# Shaping a minibinder for a peptidase C51 domain-containing protein

A surface that mixes hydrocarbon with charged and polar groups poses a chemical problem: a partner must cover the greasy parts while replacing the hydrogen bonds that polar groups make with water. Here that surface belongs to a peptidase C51 domain-containing protein from Actinomycetes, and the partner is an 87-residue minibinder.

Target sequence: MSAIRTAKTTAVAGAVLAMSLGSLMTAGPAHAATAPGKLVAQQALGQYTSSNAEVQKRKYEGDAKGGDSERNNCNFYTGFWTAKANLRWDRTSAPRQGTITNRQACGTSKGYMYIKVGGAWKKKWTDVKWTSRAWCADFAKYAWYWGKADISGLNAAADSFRAYGKAKHTWHTKAQVVSGRYRPKPGDVVSYDDNGDGRADHVGVVTSYSSARKVYHSVEGNTSLERLTYKKSQPATAGRVLGYTTPKAR

Starting binder: NQIVQTFDILLHLYVQDDDPKLDKYMEELKKLMEEAKGSTLEEVREQLRKLIEKMKSEGVPLTEEDINWMVNQLMEALKQQIAQAKQ

Backbone model:
Amino acid sequence: MSAIRTAKTTAVAGAVLAMSLGSLMTAGPAHAATAPGKLVAQQALGQYTSSNAEVQKRKYEGDAKGGDSERNNCNFYTGFWTAKANLRWDRTSAPRQGTITNRQACGTSKGYMYIKVGGAWKKKWTDVKWTSRAWCADFAKYAWYWGKADISGLNAAADSFRAYGKAKHTWHTKAQVVSGRYRPKPGDVVSYDDNGDGRADHVGVVTSYSSARKVYHSVEGNTSLERLTYKKSQPATAGRVLGYTTPKAR
Amino acid sequence: NQIVQTFDILLHLYVQDDDPKLDKYMEELKKLMEEAKGSTLEEVREQLRKLIEKMKSEGVPLTEEDINWMVNQLMEALKQQIAQAKQ
Repeated sequence: MSAIRTAKTTAVAGAVLAMSLGSLMTAGPAHAATAPGKLVAQQALGQYTSSNAEVQKRKYEGDAKGGDSERNNCNFYTGFWTAKANLRWDRTSAPRQGTITNRQACGTSKGYMYIKVGGAWKKKWTDVKWTSRAWCADFAKYAWYWGKADISGLNAAADSFRAYGKAKHTWHTKAQVVSGRYRPKPGDVVSYDDNGDGRADHVGVVTSYSSARKVYHSVEGNTSLERLTYKKSQPATAGRVLGYTTPKAR
Repeated sequence: NQIVQTFDILLHLYVQDDDPKLDKYMEELKKLMEEAKGSTLEEVREQLRKLIEKMKSEGVPLTEEDINWMVNQLMEALKQQIAQAKQ
């Protein structure tokens, strides 16, 4: 697994990503009290701005070519969470960041799965199924995870971020932004309701906010053409916006 | 120009959207890149760090970890820009 050719590829992709994450997350204890929002925003921005070839492919992995939703939504972010969902938290050989390919994001590959047997989690080497799905929430949760946010209760549904915010008391409505009682912050998840049913059907990761203009920037997965996109100067109080969820520290 | 685009994106994390310092720092980066022709990658890294340290000294809320992160992102973009030009 660590042949010279693998080490070269791992060094380029893994070293850059791991060093960036390690420097931000595990370096000095002096920044242990850093709120996760800035780190989340850095993770989201890093996914968009990275020049690493494997990371760049993630921007377009769900790109629509013929309307087949399963193929159109098969990408790294869905695969990351599908693999991690099958490999329990505290004892895992789960794929490291950058080890999941497009092929592994859809289909079956080998991995360790923890199965509950007699109340205890036991490790099993088995086939792990990857599924295609809308992936805006998978991306936002990915940014939160590597930004050291608490992700408990989040899932692949966009509305799980609003539910998280309600449960953890970090949900902020559009009305609160209109009144100035709340200012969106880097690392917040903005929730959108495009179909009008009061539940979020899309999310993005806020990376900046201007109080004077009431606009935000975001990085969002599964946008038009199934892409990862950086969006500038979006109205924070637009009709489609439901509100904002702030990440809690892990 | 990938390094310039990257810097613009990263600046908005730390500097308010309507702050005139955004334009100032963008111009300083562009000037730095023109003056860095012929410099080594290590020399450019040092100059980028000095620019970002200057931003901190002018009130931009940057930690040492933020400076390191920004420098690393910009150097990644520069190396890719150089690699693409050689192909």

Nothing here is assayed; every structure and every effect on binding is a model's prediction. Each candidate carries replacements in the binder and is compared with the reference, the best design so far.

## 1. W69M

What consequence does W69M have for binding?

Prediction: Binding becomes much weaker. In the reference, W69 on binder helix 4 rests against target Q42 and L45. With methionine, no reliable bound arrangement emerges. A thin, flexible chain probably cannot stand in for the broad indole ring.

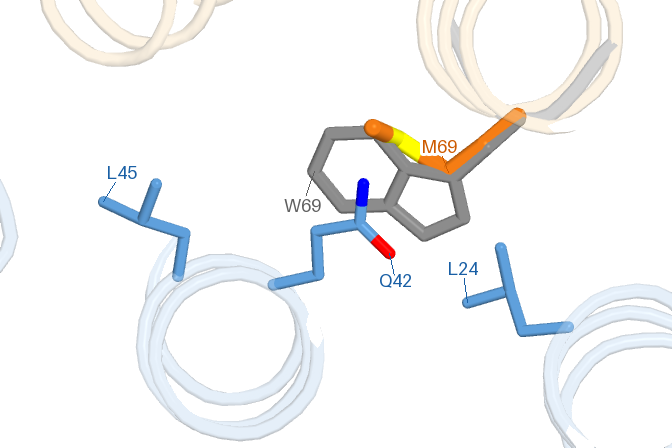
W69M overlaid on the reference pose near target L24, Q42 and L45, with the old side chain gray, the new one orange and target residues blue. Throughout, dashed lines are the polar contacts of just the one model drawn; some don't hold up in repeat predictions, and the text doesn't count them.

## 2. D17Y, D66Y, W69T, E76S

Does combining D17Y, D66Y, W69T and E76S cost us any binding?

Prediction: Yes, a great deal, and the binder finds no convincing position. The candidate gives up two salt bridges, from loop residue D17 to target R213 and from helix 4 residue D66 to target K38. It also removes the W69 ring and shortens E76, which lies against target S51. No single replacement can be blamed.

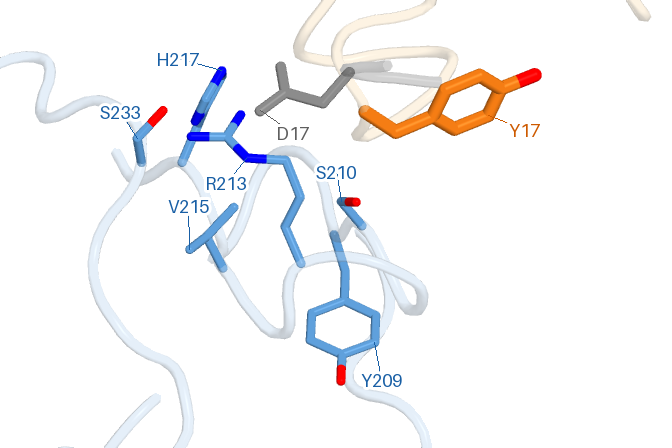
D17Y overlaid on the reference pose near target R213 and H217.

## 3. D66E

Does D66E improve complementarity with the target?

Prediction: No, binding worsens sharply. Binder D66 pairs with target K38 and hydrogen-bonds to target Q42, whereas glutamate only grazes them. The binder shifts, losing hydrogen bonds to target S51 and H217. The charge is unchanged, so the extra methylene probably misplaces the carboxylate.

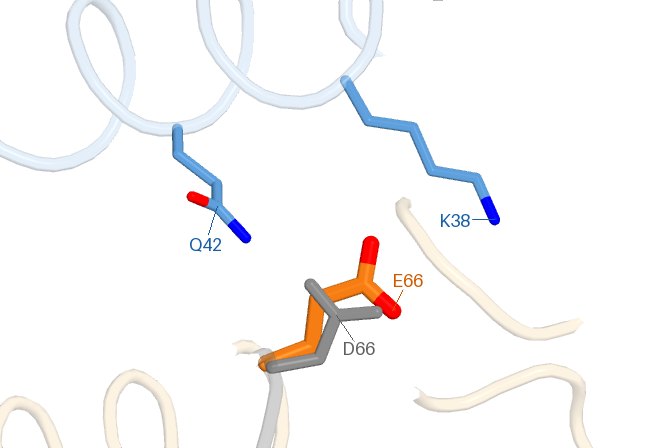
D66E beside target K38 and Q42.

## 4. D18N, Q80E

Is the pair D18N and Q80E beneficial, detrimental or neutral?

Prediction: Neutral. Binder loop position 18 only skims the target with either side chain, and position 80 on helix 4 keeps its contact with target S51. Binder E76 gains a contact with target S50, while binder D17 loses its hydrogen bond to target H217. The starting design remains the reference.

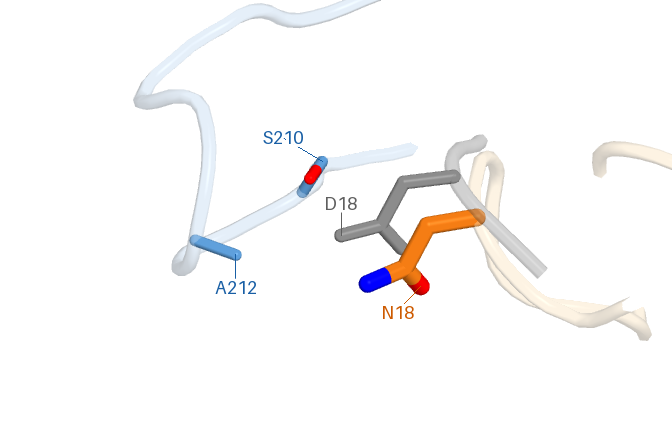
D18N beside target S210 and A212.

## 5. L13M

Does L13M strengthen or weaken the complex?

Prediction: It weakens it. L13 on binder helix 1 sits against target L45 and P186. Methionine keeps L45 and reaches target A41 and Q42, but leaves P186. Even a new hydrogen bond from binder Q16 to the target Y209 backbone does not compensate, suggesting that leucine's shape fits this spot better.

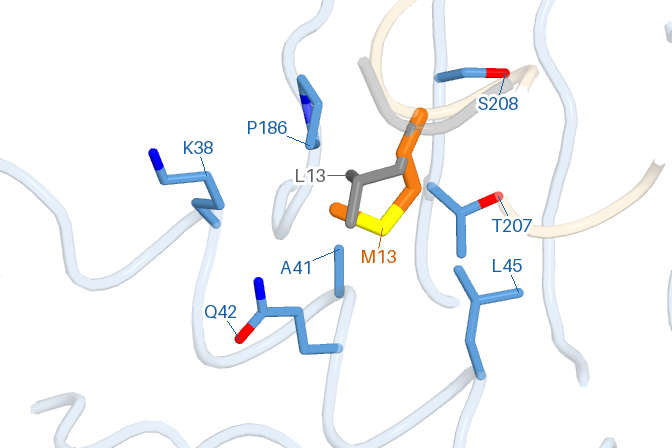
L13M among target A41, Q42, L45 and P186.

## 6. Q73L

Is Q73L worth making?

Prediction: Probably, yes; binding gains. Q73 on binder helix 4 hardly meets target S20, G46 and T49, while leucine settles against target S50 as the binder shifts. A nonpolar group may be cheaper to bury here than an amide without a partner. This candidate becomes the reference.

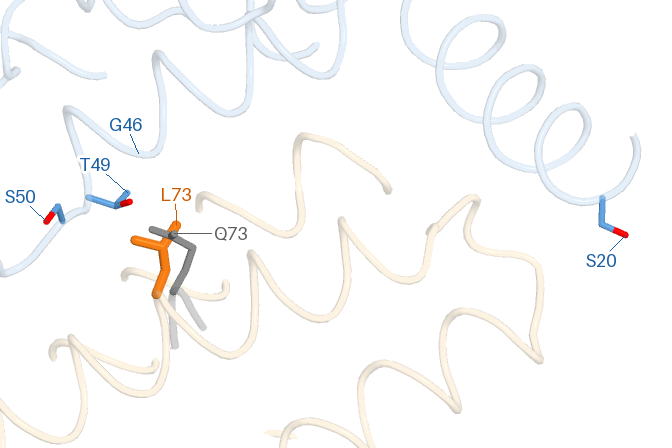
Q73L near target G46, T49 and S50.

## 7. W69I

What does W69I do to binding?

Prediction: Binding becomes far weaker, with no dependable placement on the target. Isoleucine is hydrophobic, but so is methionine, and neither substitutes for tryptophan against target Q42 and L45. The site seems to need a large, flat surface.

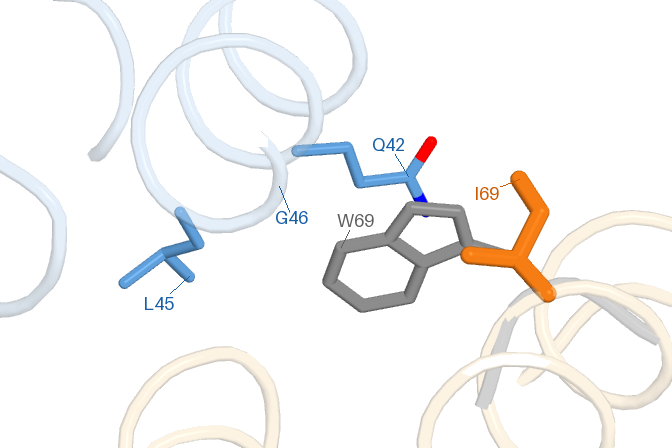
W69I overlaid on the reference pose near target Q42, L45 and G46.

## 8. D8Y, H12L

Do D8Y and H12L cost us anything?

Prediction: Yes, the loss is large, and no credible complex forms. On binder helix 1, D8 makes a salt bridge with target K232, and H12 leans on target H217. Tyrosine removes the charge and leucine cannot hydrogen-bond through its side chain; either change could be responsible.

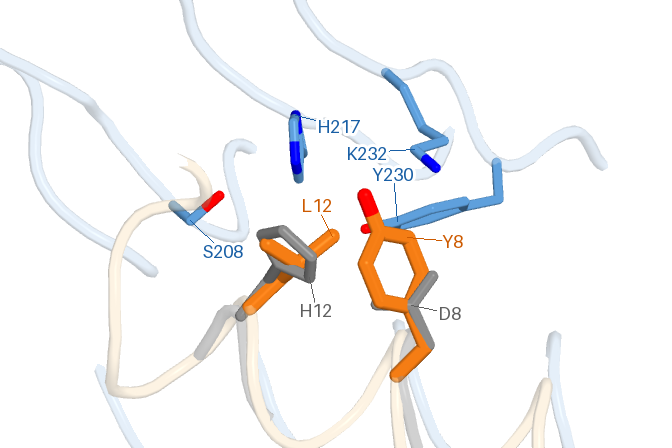
D8Y and H12L overlaid on the reference pose near target H217 and K232.

## 9. T6V, H12N

Do T6V and H12N improve the fit?

Prediction: Yes, binding improves. On binder helix 1, T6 merely brushes target T49, whereas valine, with a methyl in place of the hydroxyl, nestles against it. Binder N12 keeps the contact with target H217 and adds a hydrogen bond to it. Either or both may help, and both enter the reference.

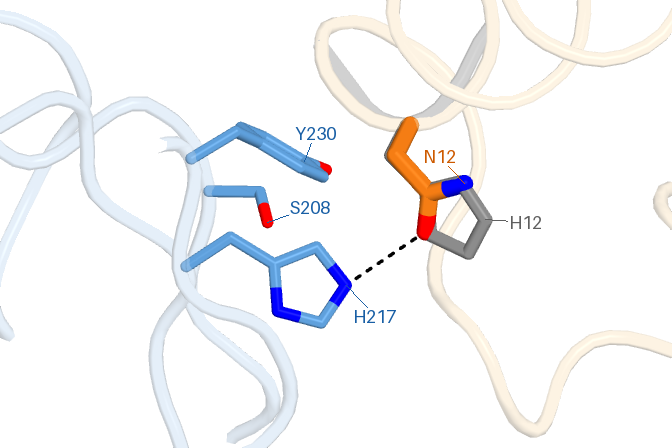
H12N beside target S208, H217 and Y230.

## 10. I9M, L13A

Which label suits I9M with L13A: beneficial, detrimental or neutral?

Prediction: Strongly detrimental, leaving the binder's position uncertain. Binder I9 lies against target Y48, T49 and Y230, one helical turn from L13 on target L45 and P186. Making one side chain more flexible and cutting the other to a methyl plausibly dismantles a continuous hydrophobic ridge.

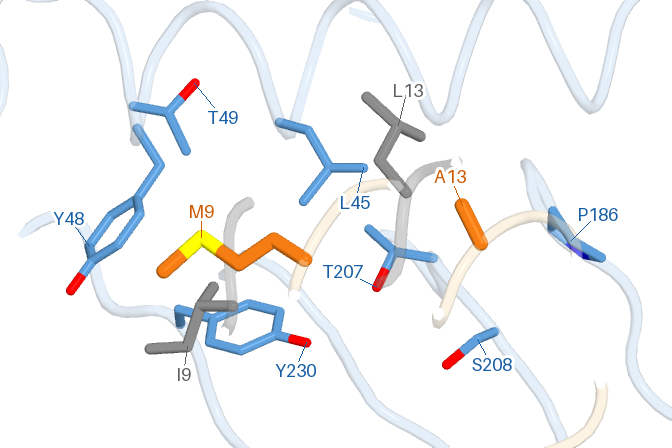
I9M and L13A near target L45, Y48, T49, P186 and Y230.

## 11. I9L, L10G, D18N, Q80D

Do I9L, L10G, D18N and Q80D strengthen or weaken the complex?

Prediction: They weaken it greatly. Binder L9 keeps isoleucine's three partners, and positions 10 and 18 have little target contact to lose. However, D80 lacks glutamine's hydrogen bond to target S51, and as the binder shifts, its L73 leaves target S50. Glycine may also destabilize helix 1, though the causes cannot be separated.

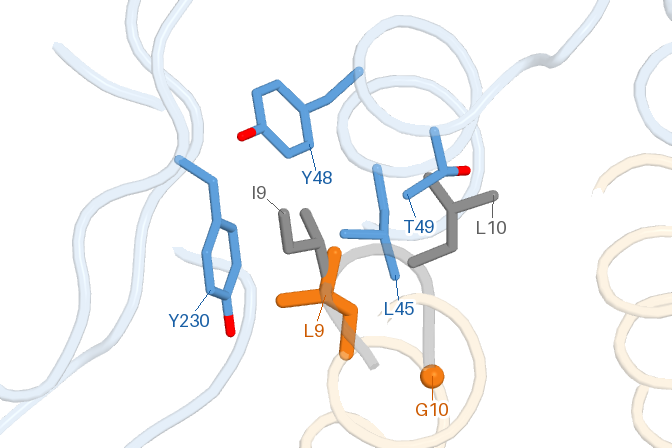
I9L and L10G near target L45, Y48, T49 and Y230.

## 12. D17T, D18Y, D66S, E76D

Are D17T, D18Y, D66S and E76D worth making together?

Prediction: Probably not; binding falls steeply, and no trustworthy pose remains. Neutral residues at binder positions 17 and 66 cannot form the salt bridges with target R213 and K38, and position 18 loses its charge too. Aspartate at 76 may also be too short for glutamate's hydrogen bonds to target S50 and S51.

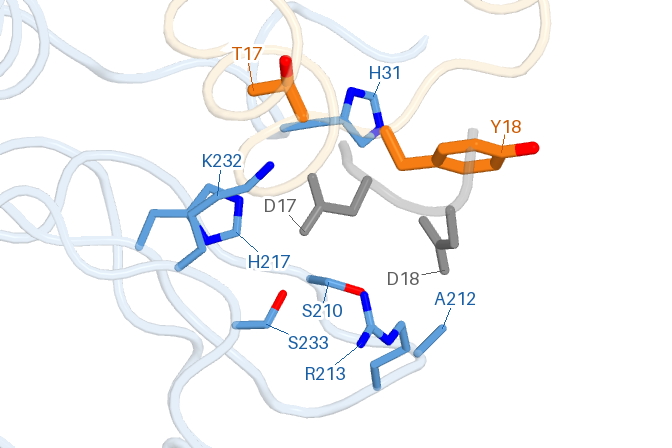
D17T and D18Y overlaid on the reference pose near target S210, R213 and H217.

## 13. L22F, D23E, E53R, K79E

What consequence do L22F, D23E, E53R and K79E have for binding?

Prediction: Binding becomes stronger. None of these positions, spread over binder helices 2, 3 and 4, touches the target consistently before or after, so the effect appears indirect. The pose shifts: binder N12 gains a hydrogen bond to target S208, binder D18 pairs with target R213, and the backbones of binder S39 and target R5 hydrogen-bond. All four replacements join the reference.

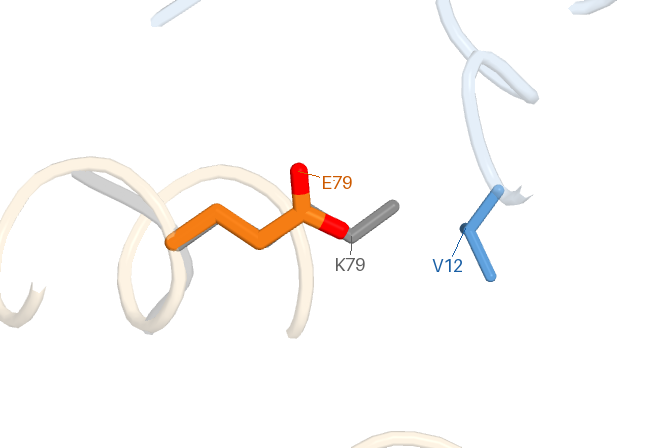
K79E near target V12, with the old binder overlaid on the new pose.

## 14. L13V

Does L13V cost us any binding?

Prediction: Yes, heavily. Valine only grazes target L45 and gives up target P186. Binder D18 also loses its salt bridge with target R213, and binder W69 its contact with target M25. Since methionine also falls short, this site probably needs both leucine's reach and its branching.

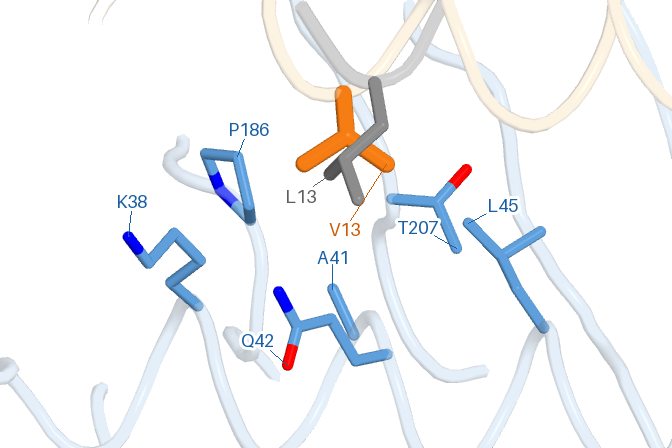
L13V among target K38, L45, P186 and T207.

## 15. W69T, L73N, E76Q, I82S

Do W69T, L73N, E76Q and I82S improve complementarity?

Prediction: No, binding worsens severely. Along binder helix 4, three hydrophobic residues turn polar and let go: position 69 of target M25, Q42 and L45; position 73 of target L21 and S50; and position 82 of target I4 and T6. Binder Q76 lacks glutamate's hydrogen bonds to target S50, S51 and N52, and the pose shifts. Losing tryptophan alone might suffice, judging from the earlier candidates.

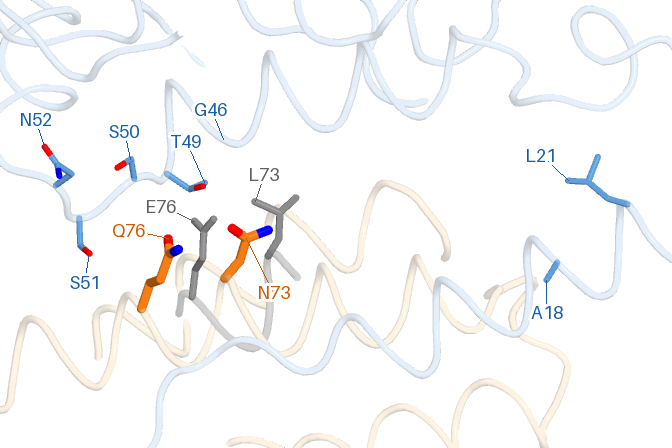
L73N and E76Q near target L21, S50, S51 and N52.

## What this target wants

The best design is candidate 13, carrying T6V, H12N, L22F, D23E, E53R, Q73L and K79E. It is predicted to bind far better than the start, with a confidently modelled interface.

Final binder: NQIVQVFDILLNLYVQDDDPKFEKYMEELKKLMEEAKGSTLEEVREQLRKLIRKMKSEGVPLTEEDINWMVNLLMEALEQQIAQAKQ

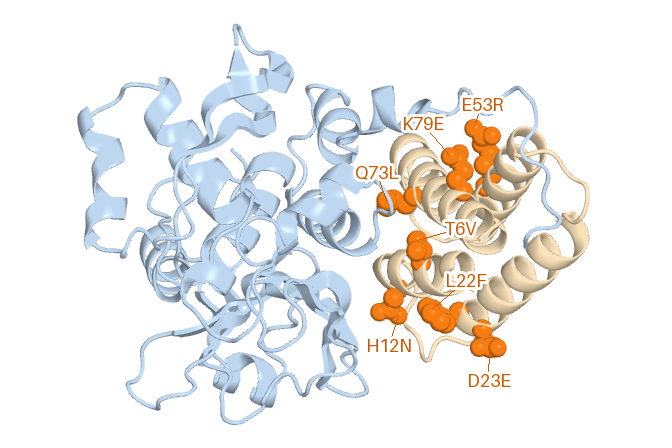
The final complex, with the target pale blue, the binder pale orange and side chains that differ from the start as orange spheres.

The predictions favor a precisely shaped hydrophobic center. The clearest evidence supports binder W69 and L13, both against target L45, and L73 against target L21 and S50. Binder V6 and I9 extend that surface over target Y48, T49 and Y230, although neither is tested alone.

Around this center, they favor acids facing the target's basic residues: binder D66 for K38, D8 for K232, and D17 and D18 for R213. Only D66 is isolated, and there length appears to matter as well as charge. Hydrogen-bonding side chains complete the rim, with binder N12 meeting target S208 and H217, and binder E76 and Q80 meeting the target loop around S51.

The predictions argue against shrinking W69, reshaping L13, lengthening D66 or removing several salt bridges at once. Even a replacement that looks conservative can bring a large predicted loss.